The target is a DUF4136 domain-containing protein from Colwelliaceae.

Target sequence: MLENSMRSVIYLLLALSMSACVQVNTEIEKAESQLAISSVHDRELLLDQHSTFAFTPLQQNENGAVFPMVTAEIEMFLKRKGFQRVTAEQQPTFYIGYILEREGEPSDEQLSETFGLNPGLPDLPELEKGTMLVFVLDGESKQFVWRAAAQGFVLDDLDAEQKKLRLQQVVHSTLNQFNNK

Starting nanobody, numbered sequentially along the chain: DVQLVESGGGLVQPGGSLRLSCAASGRYFELSSYGWFRQAPGKAREFVVAILNNDETVDAVSLEGRFTISRDNAKNTVYLQINSLRPEDTAVYYCASAGIGSLDDPEDPSNYKYWGQGTLVTVSS

Backbone model:
């Protein structure tokens, strides 16, 4: 009787401890994992299982370790959709490009006025905003087909695997809006 | 938040050539479309030439191909080459930007969000 009561109390204390720890981590993760996305379809582009893509020349001038990771995630996403990466000489069906910004750039006003995009991530004084701008160009005319902005909070303390998962979330949530027909 | 600064204006002889520069601020230069306009004394502002974000150009037919637009993405600079200068080319030349996205009807100045202060070109005999 007393031994069973002690076991029940221990299990209850462990459950309460685990529950409080999980709840605190979940609230922190919700704040840090907020992602706001805005996109615009400028034009129709007919895509099928034979469609091909290339990255814009803009990606050749980007520096830092994160750019190869974003390029790889975008390529993986597009390949899962059935598109094949080709060179610019092979006359891709579309081009895709992206720009990464930190420190609250572009501002919400710049996103609205310059890009016509309104993702709407709230300002939080202790968290830095990052923005990924993504755009798709028609392969022949090179006119804009689609563009988007994804805003999230910058998380500097992630290890390599956590960064990969974060980038997958950002890329997948953003690019799902491109081909959601 | 986009700033455009023209330079290269001045006094030139008829039949000469001149290259104007437009320095643009910001890192979104390659995604934007740009145009050159001009305004002679006592006249309305006139479209000269535009370069779209896809590097296609549109020129005013009345200017007989004497005006060529180009850009240098590494320098964030748009150029206007003016050849076979005539006295009627005397004007203040303005650089303009349409911002990000496709530019429909590049001849319409209301489709441009950002404007430079202009640079004066004077053609005298």
């Amino acid at each position: 009787m007393l031994e069973n009561s002690m076991r029940s109390v221990i299990y209850l204390l462990l459950a309460l401890s685990m529950s409080a720890c999980v709840q605190v981590n979940t609230e922190i993760e919700k704040a840090e994992s907020q992602l706001a996305i805005s996109s615009v379809h400028d034009r129709e582009l007919l895509l099928d299982q034979h469609s091909t893509f290339a990255f814009t020349p803009l990606q050749q001038n980007e520096n830092g370790a994160v750019f190869p990771m974003v390029t790889a995630e975008i390529e993986m996403f597009l390949k899962r959709k059935g598109f094949q990466r080709v060179t610019a000489e092979q006359q891709p069906t579309f081009y895709i490009g992206y720009i990464l910004e930190r420190e609250g750039e572009p501002s919400d006003e710049q996103l609205s006025e310059t890009f016509g995009l309104n993702p709407g991530l709230p300002d939080l004084p202790e968290l830095e905003k990052g923005t990924m701008l993504v755009f798709v160009l028609d392969g022949e005319s090179k006119q804009f087909v689609w563009r988007a902005a994804a805003q999230g909070f910058v998380l500097d303390d992630l290890d390599a695997e956590q960064k990969k998962l974060r980038l997958q979330q950002v890329v997948h949530s953003t690019l799902n809006q491109f081909n959601n027909k | 938040d986009v700033q455009l600064v023209e330079s290269g204006g001045g006094l030139v002889q008829p039949g000469g050539s001149l290259r104007l520069s437009c320095a643009a601020s910001g890192r979104y230069f390659e995604l934007s479309s740009y145009g050159w306009f001009r305004q002679a004394p006592g006249k309305a502002r006139e479209f000269v030439v535009a370069i779209l974000n896809n590097d296609e150009t549109v020129d005013a037919v009345s200017l007989e191909g004497r005006f060529t637009i180009s850009r240098d993405n590494a320098k964030n600079t748009v150029y206007l080459q003016i050849n076979s200068l005539r006295p009627e080319d005397t004007a203040v030349y303005y650089c303009a930007s349409a911002g990000i996205g496709s530019l429909d009807d590049p001849e319409d100045p209301s489709n441009y969000k950002y404007w430079g202060q202009g640079t004066l070109v004077t053609v005298s005999s």

All structures and binding outcomes here are computed predictions, not measurements.

Round 1. How does L31I/S102W rate against the starting design, our first reference: helps, hurts, or neutral?

Result: It hurts predicted binding. In the reference, the binder's Leu31 in CDR1 rests against target Phe135 and Phe144, while Ser102 in CDR3 hydrogen-bonds to target Arg43. The variant has no reliable pose, so we cannot tell whether the altered branching or the bulky tryptophan is responsible.

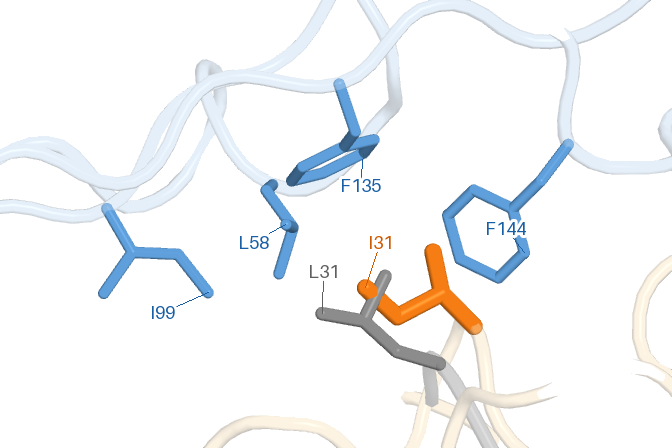
L31I beside target Leu58, Ile99, Phe135 and Phe144, with the old side chain gray, the new one orange and target residues blue. Dashes in these pictures mark polar contacts in a single prediction; the text goes by what most predictions agree on, which may be fewer bonds.

Round 2. If we introduce E30L/S102A, does predicted binding go down?

Result: Yes, it drops. The binder's Glu30 only grazes target Leu58, and alanine at 102 lacks the hydroxyl that serine offers target Arg43. Leucine might seem a natural partner for Leu58, but the variant cannot be placed with confidence, and neither mutation can be judged alone.

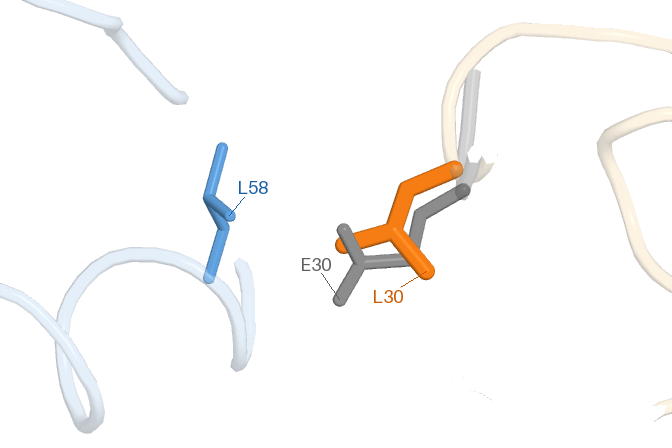
E30L near target Leu58, with the variant laid onto the earlier design's pose.

Round 3. Would S102N tend to improve or spoil binding?

Result: It is predicted to improve it greatly, and becomes the reference. Serine's hydrogen bond to Arg43 gives way to broader contact: Asn102 lies against target Arg43, Gln143 and Phe144 and hydrogen-bonds to the Phe144 backbone. The amide probably has the reach and shape to fit this pocket between loops. The gain comes even though the binder's Arg27 loses its packing against target Glu101.

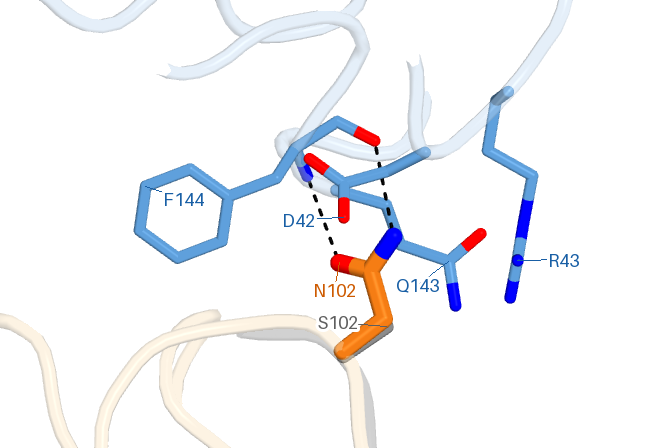
S102N among target Asp42, Arg43, Gln143 and Phe144.

Round 4. Is N53V/N102H a good idea or a bad one for binding?

Result: A bad one; predicted binding falls sharply, and no dependable pose emerges. The binder's Asn53 in CDR2 sits against target Phe144, and valine makes that position branched and nonpolar. A histidine ring at 102 may also be too large for the pocket that asparagine fills.

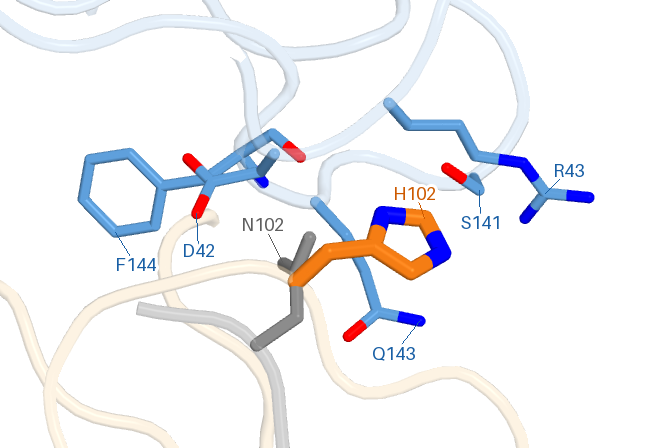
N102H with target Asp42, Arg43, Ser141, Gln143 and Phe144.

Round 5. In which direction does R27N/G101P push binding?

Result: Steeply downward, by prediction. The binder's Arg27 forms a salt bridge with target Glu101 and touches Glu105, while its Gly101 brushes target Phe144 and Arg147. Asparagine gives up the positive charge, and proline restricts the CDR3 backbone. Either could matter, but the variant's placement is too uncertain to say.

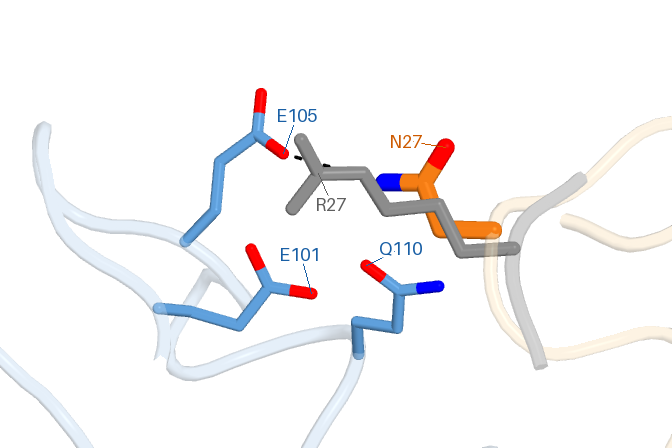
R27N near target Glu101, Glu105 and Gln110.

Round 6. True or false: Y28N/D104E would outperform the reference.

Result: False, it is predicted to underperform. The binder's Tyr28 in CDR1 nestles among target Ile99, Phe115 and Leu133 and hydrogen-bonds to Glu101; Asn28 keeps only the Phe115 contact. In CDR3, Glu104 preserves the salt bridge that Asp104 makes with target Arg43. Elsewhere, binder Arg27 regains its packing on Glu101, but binder Ile100 loses a backbone hydrogen bond to target Thr114. Removing the ring from a hydrophobic patch is the likelier cost, though it is not tested alone.

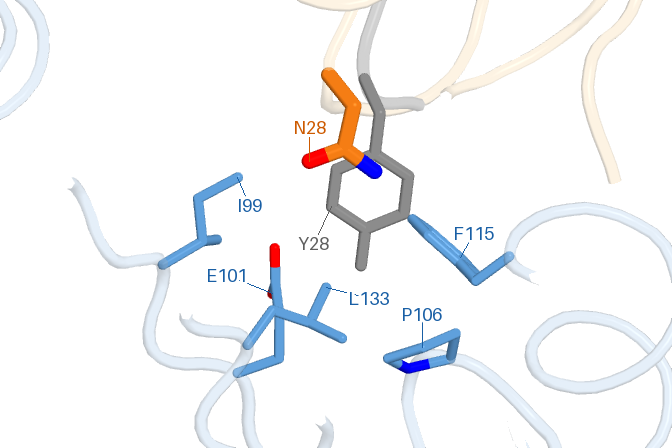
Y28N beside target Ile99, Glu101, Pro106, Phe115 and Leu133.

Round 7. How does Y28P/N53D rate: helps, hurts, or neutral?

Result: It hurts predicted binding badly, leaving no trustworthy pose. Proline supplies neither the aromatic surface nor the hydroxyl of the binder's Tyr28. Aspartate at 53 puts a charge beside target Phe144, which may add to the penalty.

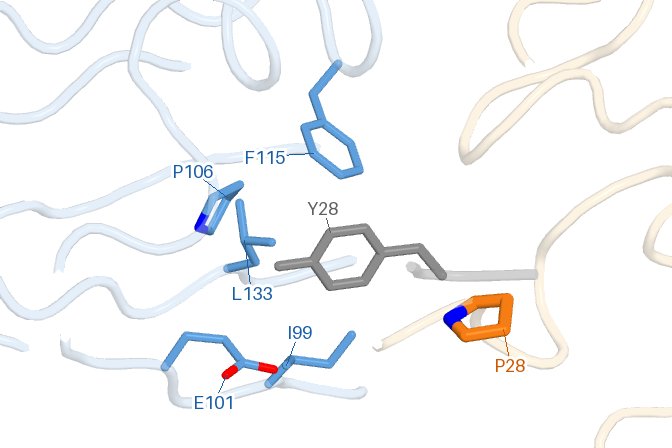
Y28P beside target Ile99, Glu101, Pro106, Phe115 and Leu133.

Round 8. If we introduce N102Q/K113R, does predicted binding go down?

Result: Yes, by a large margin, and the model finds no convincing arrangement. Both mutations look conservative. Yet glutamine's extra carbon could carry the amide past the target's Phe144 backbone, and arginine could disturb the hydrogen bond from binder Lys113, in CDR3, to the backbone of target Glu113.

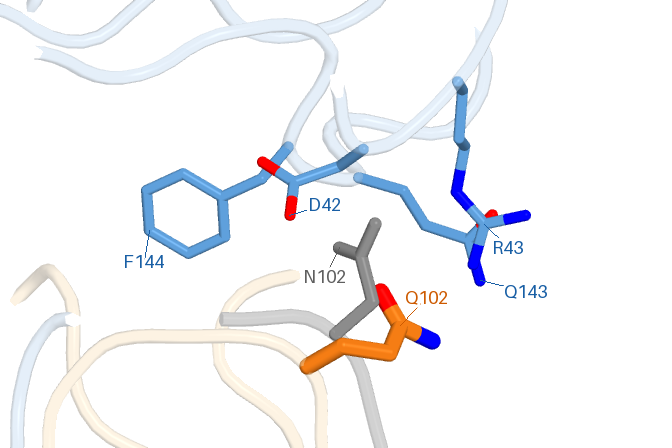
N102Q among target Asp42, Arg43, Gln143 and Phe144.

Round 9. Would Y28L/N53I tend to improve or spoil binding?

Result: It is predicted to spoil it severely, with the pose left unresolved. Leucine keeps binder position 28 hydrophobic but cannot hydrogen-bond to target Glu101. Isoleucine, like valine earlier, removes the polar group at 53 next to target Phe144. Hydrophobicity alone seems insufficient for this pair of positions.

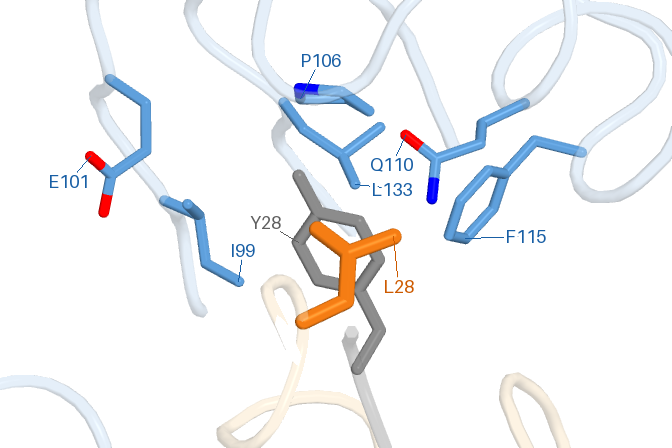
Y28L with target Ile99, Glu101, Pro106, Gln110, Phe115 and Leu133.

Round 10. Is N53H/I100L a good idea or a bad one?

Result: A good one; predicted affinity rises, and this becomes the reference. His53 keeps asparagine's contact with target Phe144, adds Gln143 and hydrogen-bonds to the Lys142 backbone. In CDR3, Ile100 lies against target Thr114 and Phe115, with a backbone hydrogen bond to Thr114; Leu100 trades Thr114 for Phe144 and Arg147 while keeping Phe115. A close approach between like charges, binder Asp1 and target Glu113, also disappears. Both mutations plausibly improve the fit around Phe144, and the credit cannot be divided.

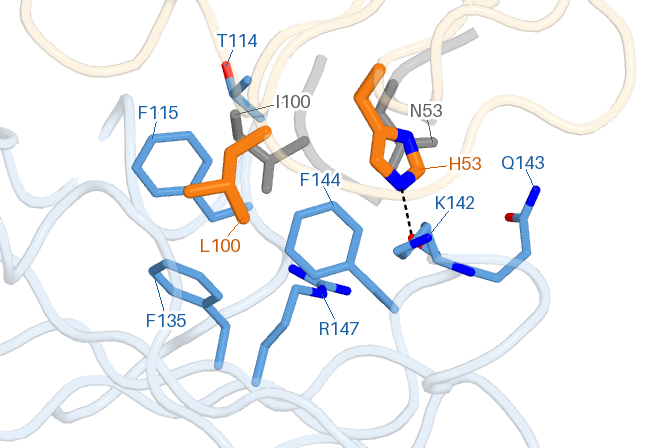
I100L and N53H with target Thr114, Phe115, Phe135, Lys142, Gln143, Phe144 and Arg147.

Round 11. In which direction does S32T/K113H push binding?

Result: Upward in the prediction, so both mutations join the reference. Binder position 32 in CDR1 makes no lasting target contact as either serine or threonine. Lys113 leans on the target's helical Glu113 and Thr114, whereas His113 touches only Thr114. The binder's Leu100 gains a backbone hydrogen bond to target Arg147, and its Tyr114 loses a hydrogen bond to Thr114. CDR3 may settle more favorably, but the contacts do not clearly explain the gain.

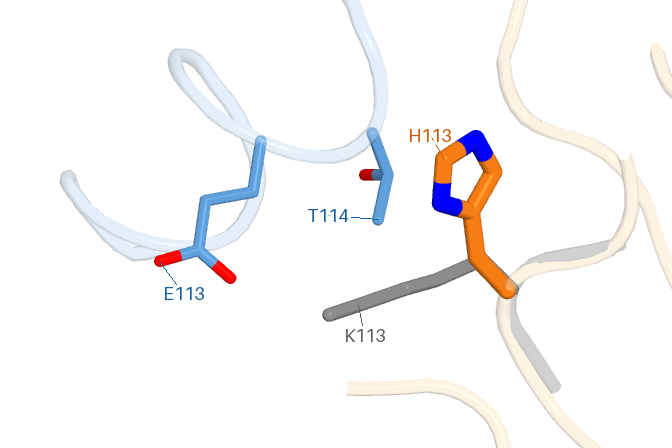
K113H beside target Glu113 and Thr114.

Round 12. True or false: L100F would outperform the reference.

Result: False, the two are predicted to roughly tie, and Leu100 stays. Phe100 keeps leucine's contacts with target Phe115, Phe144 and Arg147 and also reaches Phe135. Binder Asp1 now touches target Gln110, and binder Tyr114 swaps packing on Thr114 for a hydrogen bond. The site appears to have room for a ring without rewarding it.

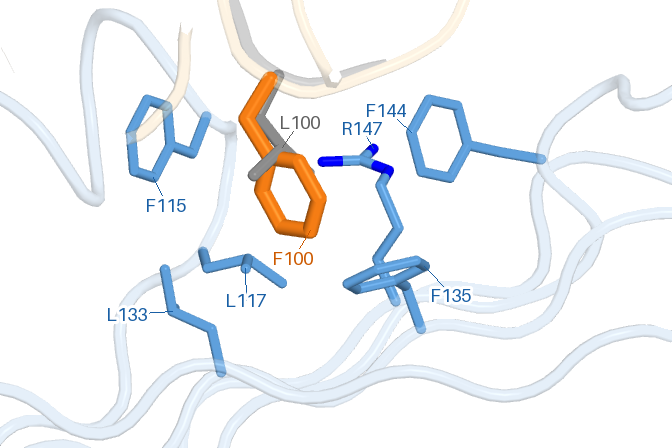
L100F among target Phe115, Leu117, Leu133, Phe135, Phe144 and Arg147.

Round 13. How does N102P/H113K rate: helps, hurts, or neutral?

Result: It hurts predicted binding heavily. Pro102 touches target Asp42 and Phe144 but loses asparagine's contacts with Arg43 and Gln143 and its hydrogen bond to the Phe144 backbone. Lys113 moves from target Thr114 to Glu113, bonding to its backbone. The binder's Leu100 also lets go of target Arg147, and Leu31 of Leu58. Since earlier references tolerate lysine at 113, proline is the stronger suspect.

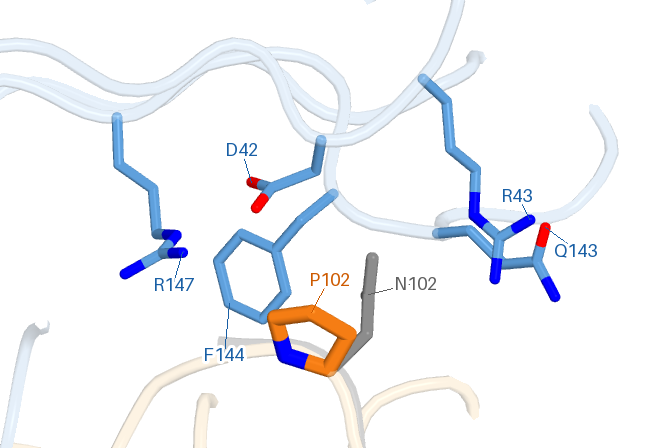
N102P with target Asp42, Arg43, Gln143, Phe144 and Arg147.

Round 14. If we introduce L31P, does predicted binding go down?

Result: Yes, it drops. The binder's Leu31 fits against target Leu58, Phe135 and Phe144, while Pro31 only skims Ile99, Phe135 and Phe144. Binder Tyr114 also loses its packing on target Thr114. Proline is probably too short to fill this hydrophobic patch, and may reshape CDR1.

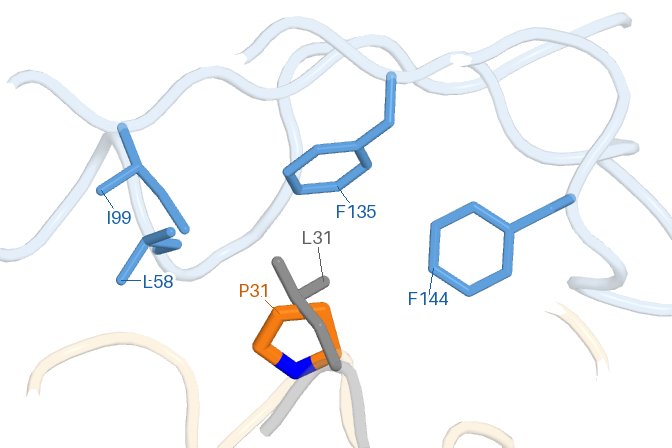
L31P near target Leu58, Ile99, Phe135 and Phe144.

Round 15. Would N102D tend to improve or spoil binding?

Result: It is predicted to spoil it greatly. Asp102 keeps asparagine's contacts with target Gln143 and Phe144, including the backbone hydrogen bond, and forms a salt bridge with Arg43. However, binder Asp104 loses its own bridge to Arg43, His53 its bond to the target's Lys142 backbone, and Leu31 its contact with target Leu58. The two aspartates may compete for one arginine, and burying a charge is costly. A new salt bridge need not be a net gain.

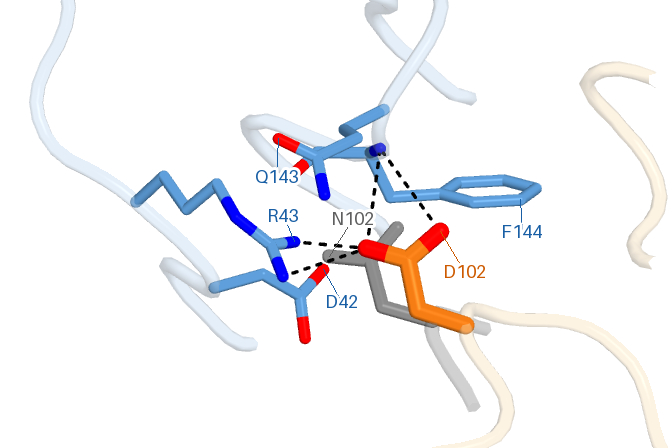
N102D among target Asp42, Arg43, Gln143 and Phe144.

Round 16. Is R27G/N54K a good idea or a bad one?

Result: A bad one; predicted binding falls a long way. The binder's Arg27 forms salt bridges with target Glu62 and Glu101, whereas glycine holds no stable contact. In CDR2, Asn54 hydrogen-bonds to the backbone of target Ser141 and touches Lys142. Lys54 loses that bond and lies against Lys142 and Gln143, bringing like charges together. Both mutations remove polar anchors, so either could contribute.

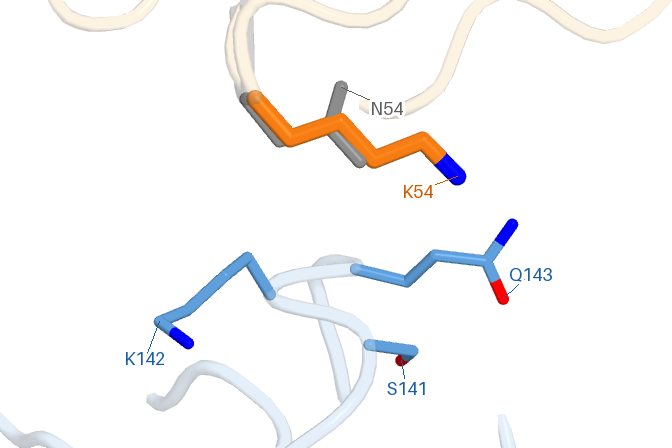
N54K beside target Ser141, Lys142 and Gln143.

Round 17. In which direction does H53Q push binding?

Result: Nowhere much; predicted binding stays put, and His53 is kept. Glutamine reproduces both histidine's hydrogen bond to the target's Lys142 backbone and its contact with Phe144. This suggests that a polar group with enough reach matters more here than a ring.

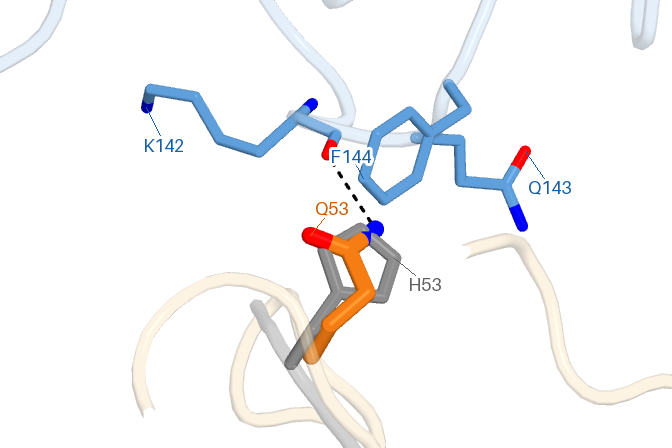
H53Q beside target Lys142, Gln143 and Phe144.

Round 18. True or false: Y28G/D104W would outperform the reference.

Result: False, it is predicted to do far worse, with no credible pose. Glycine removes the binder side chain that covers target Ile99, Pro106, Phe115 and Leu133 and bonds to Glu101. Tryptophan cannot replace Asp104's salt bridge to target Arg43. Their separate costs remain unknown.

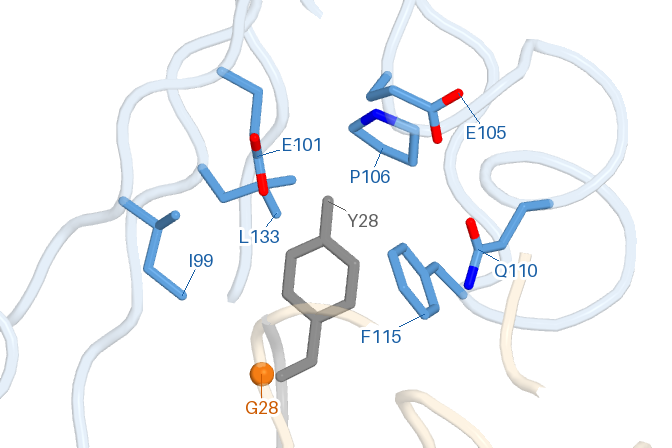
Y28G, with the variant laid onto the earlier design's pose, near target Ile99, Glu101, Glu105, Pro106, Gln110, Phe115 and Leu133.

The best design is the reference from round 11, carrying S32T/N53H/I100L/S102N/K113H. It is predicted to bind far better than the start, with a confidently modelled interface.

Final sequence: DVQLVESGGGLVQPGGSLRLSCAASGRYFELTSYGWFRQAPGKAREFVVAILHNDETVDAVSLEGRFTISRDNAKNTVYLQINSLRPEDTAVYYCASAGLGNLDDPEDPSNYHYWGQGTLVTVSS

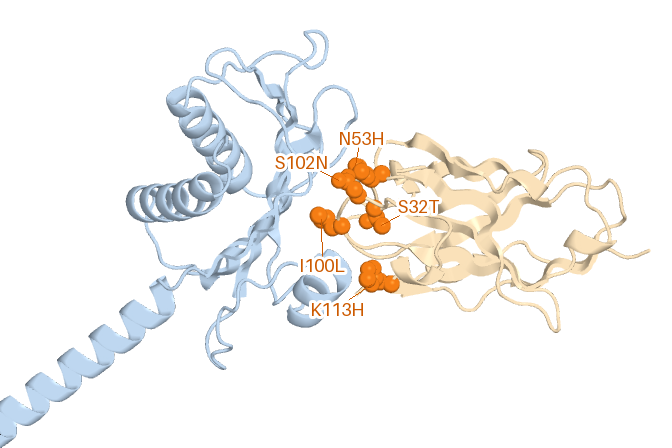
The final complex, with the target pale blue, the binder pale orange and side chains that differ from the start as orange spheres.

The predictions favor a binder that covers the target's hydrophobic surface and anchors itself around the edges. Tyrosine at binder position 28 spans target Ile99, Pro106, Phe115 and Leu133 while bonding to Glu101. Leucine at 31 and leucine or phenylalanine at 100 cover the neighboring phenylalanines. The target's loop from Ser141 to Phe144 suits neutral polar side chains that bond to its backbone: asparagine at 54, histidine or glutamine at 53 and, most clearly, asparagine at 102. Arg27 and Asp104 supply opposite charges for the target's Glu62/Glu101 and Arg43, respectively. His113, which rests on target Thr114, is favored together with Thr32.

The predictions argue against proline at 31 and aspartate at 102, each tested alone. On the less certain evidence of paired mutations, they also disfavor other replacements for Asn102, the loss of Tyr28 or Arg27, branched hydrophobic or acidic residues at 53, and lysine at 54.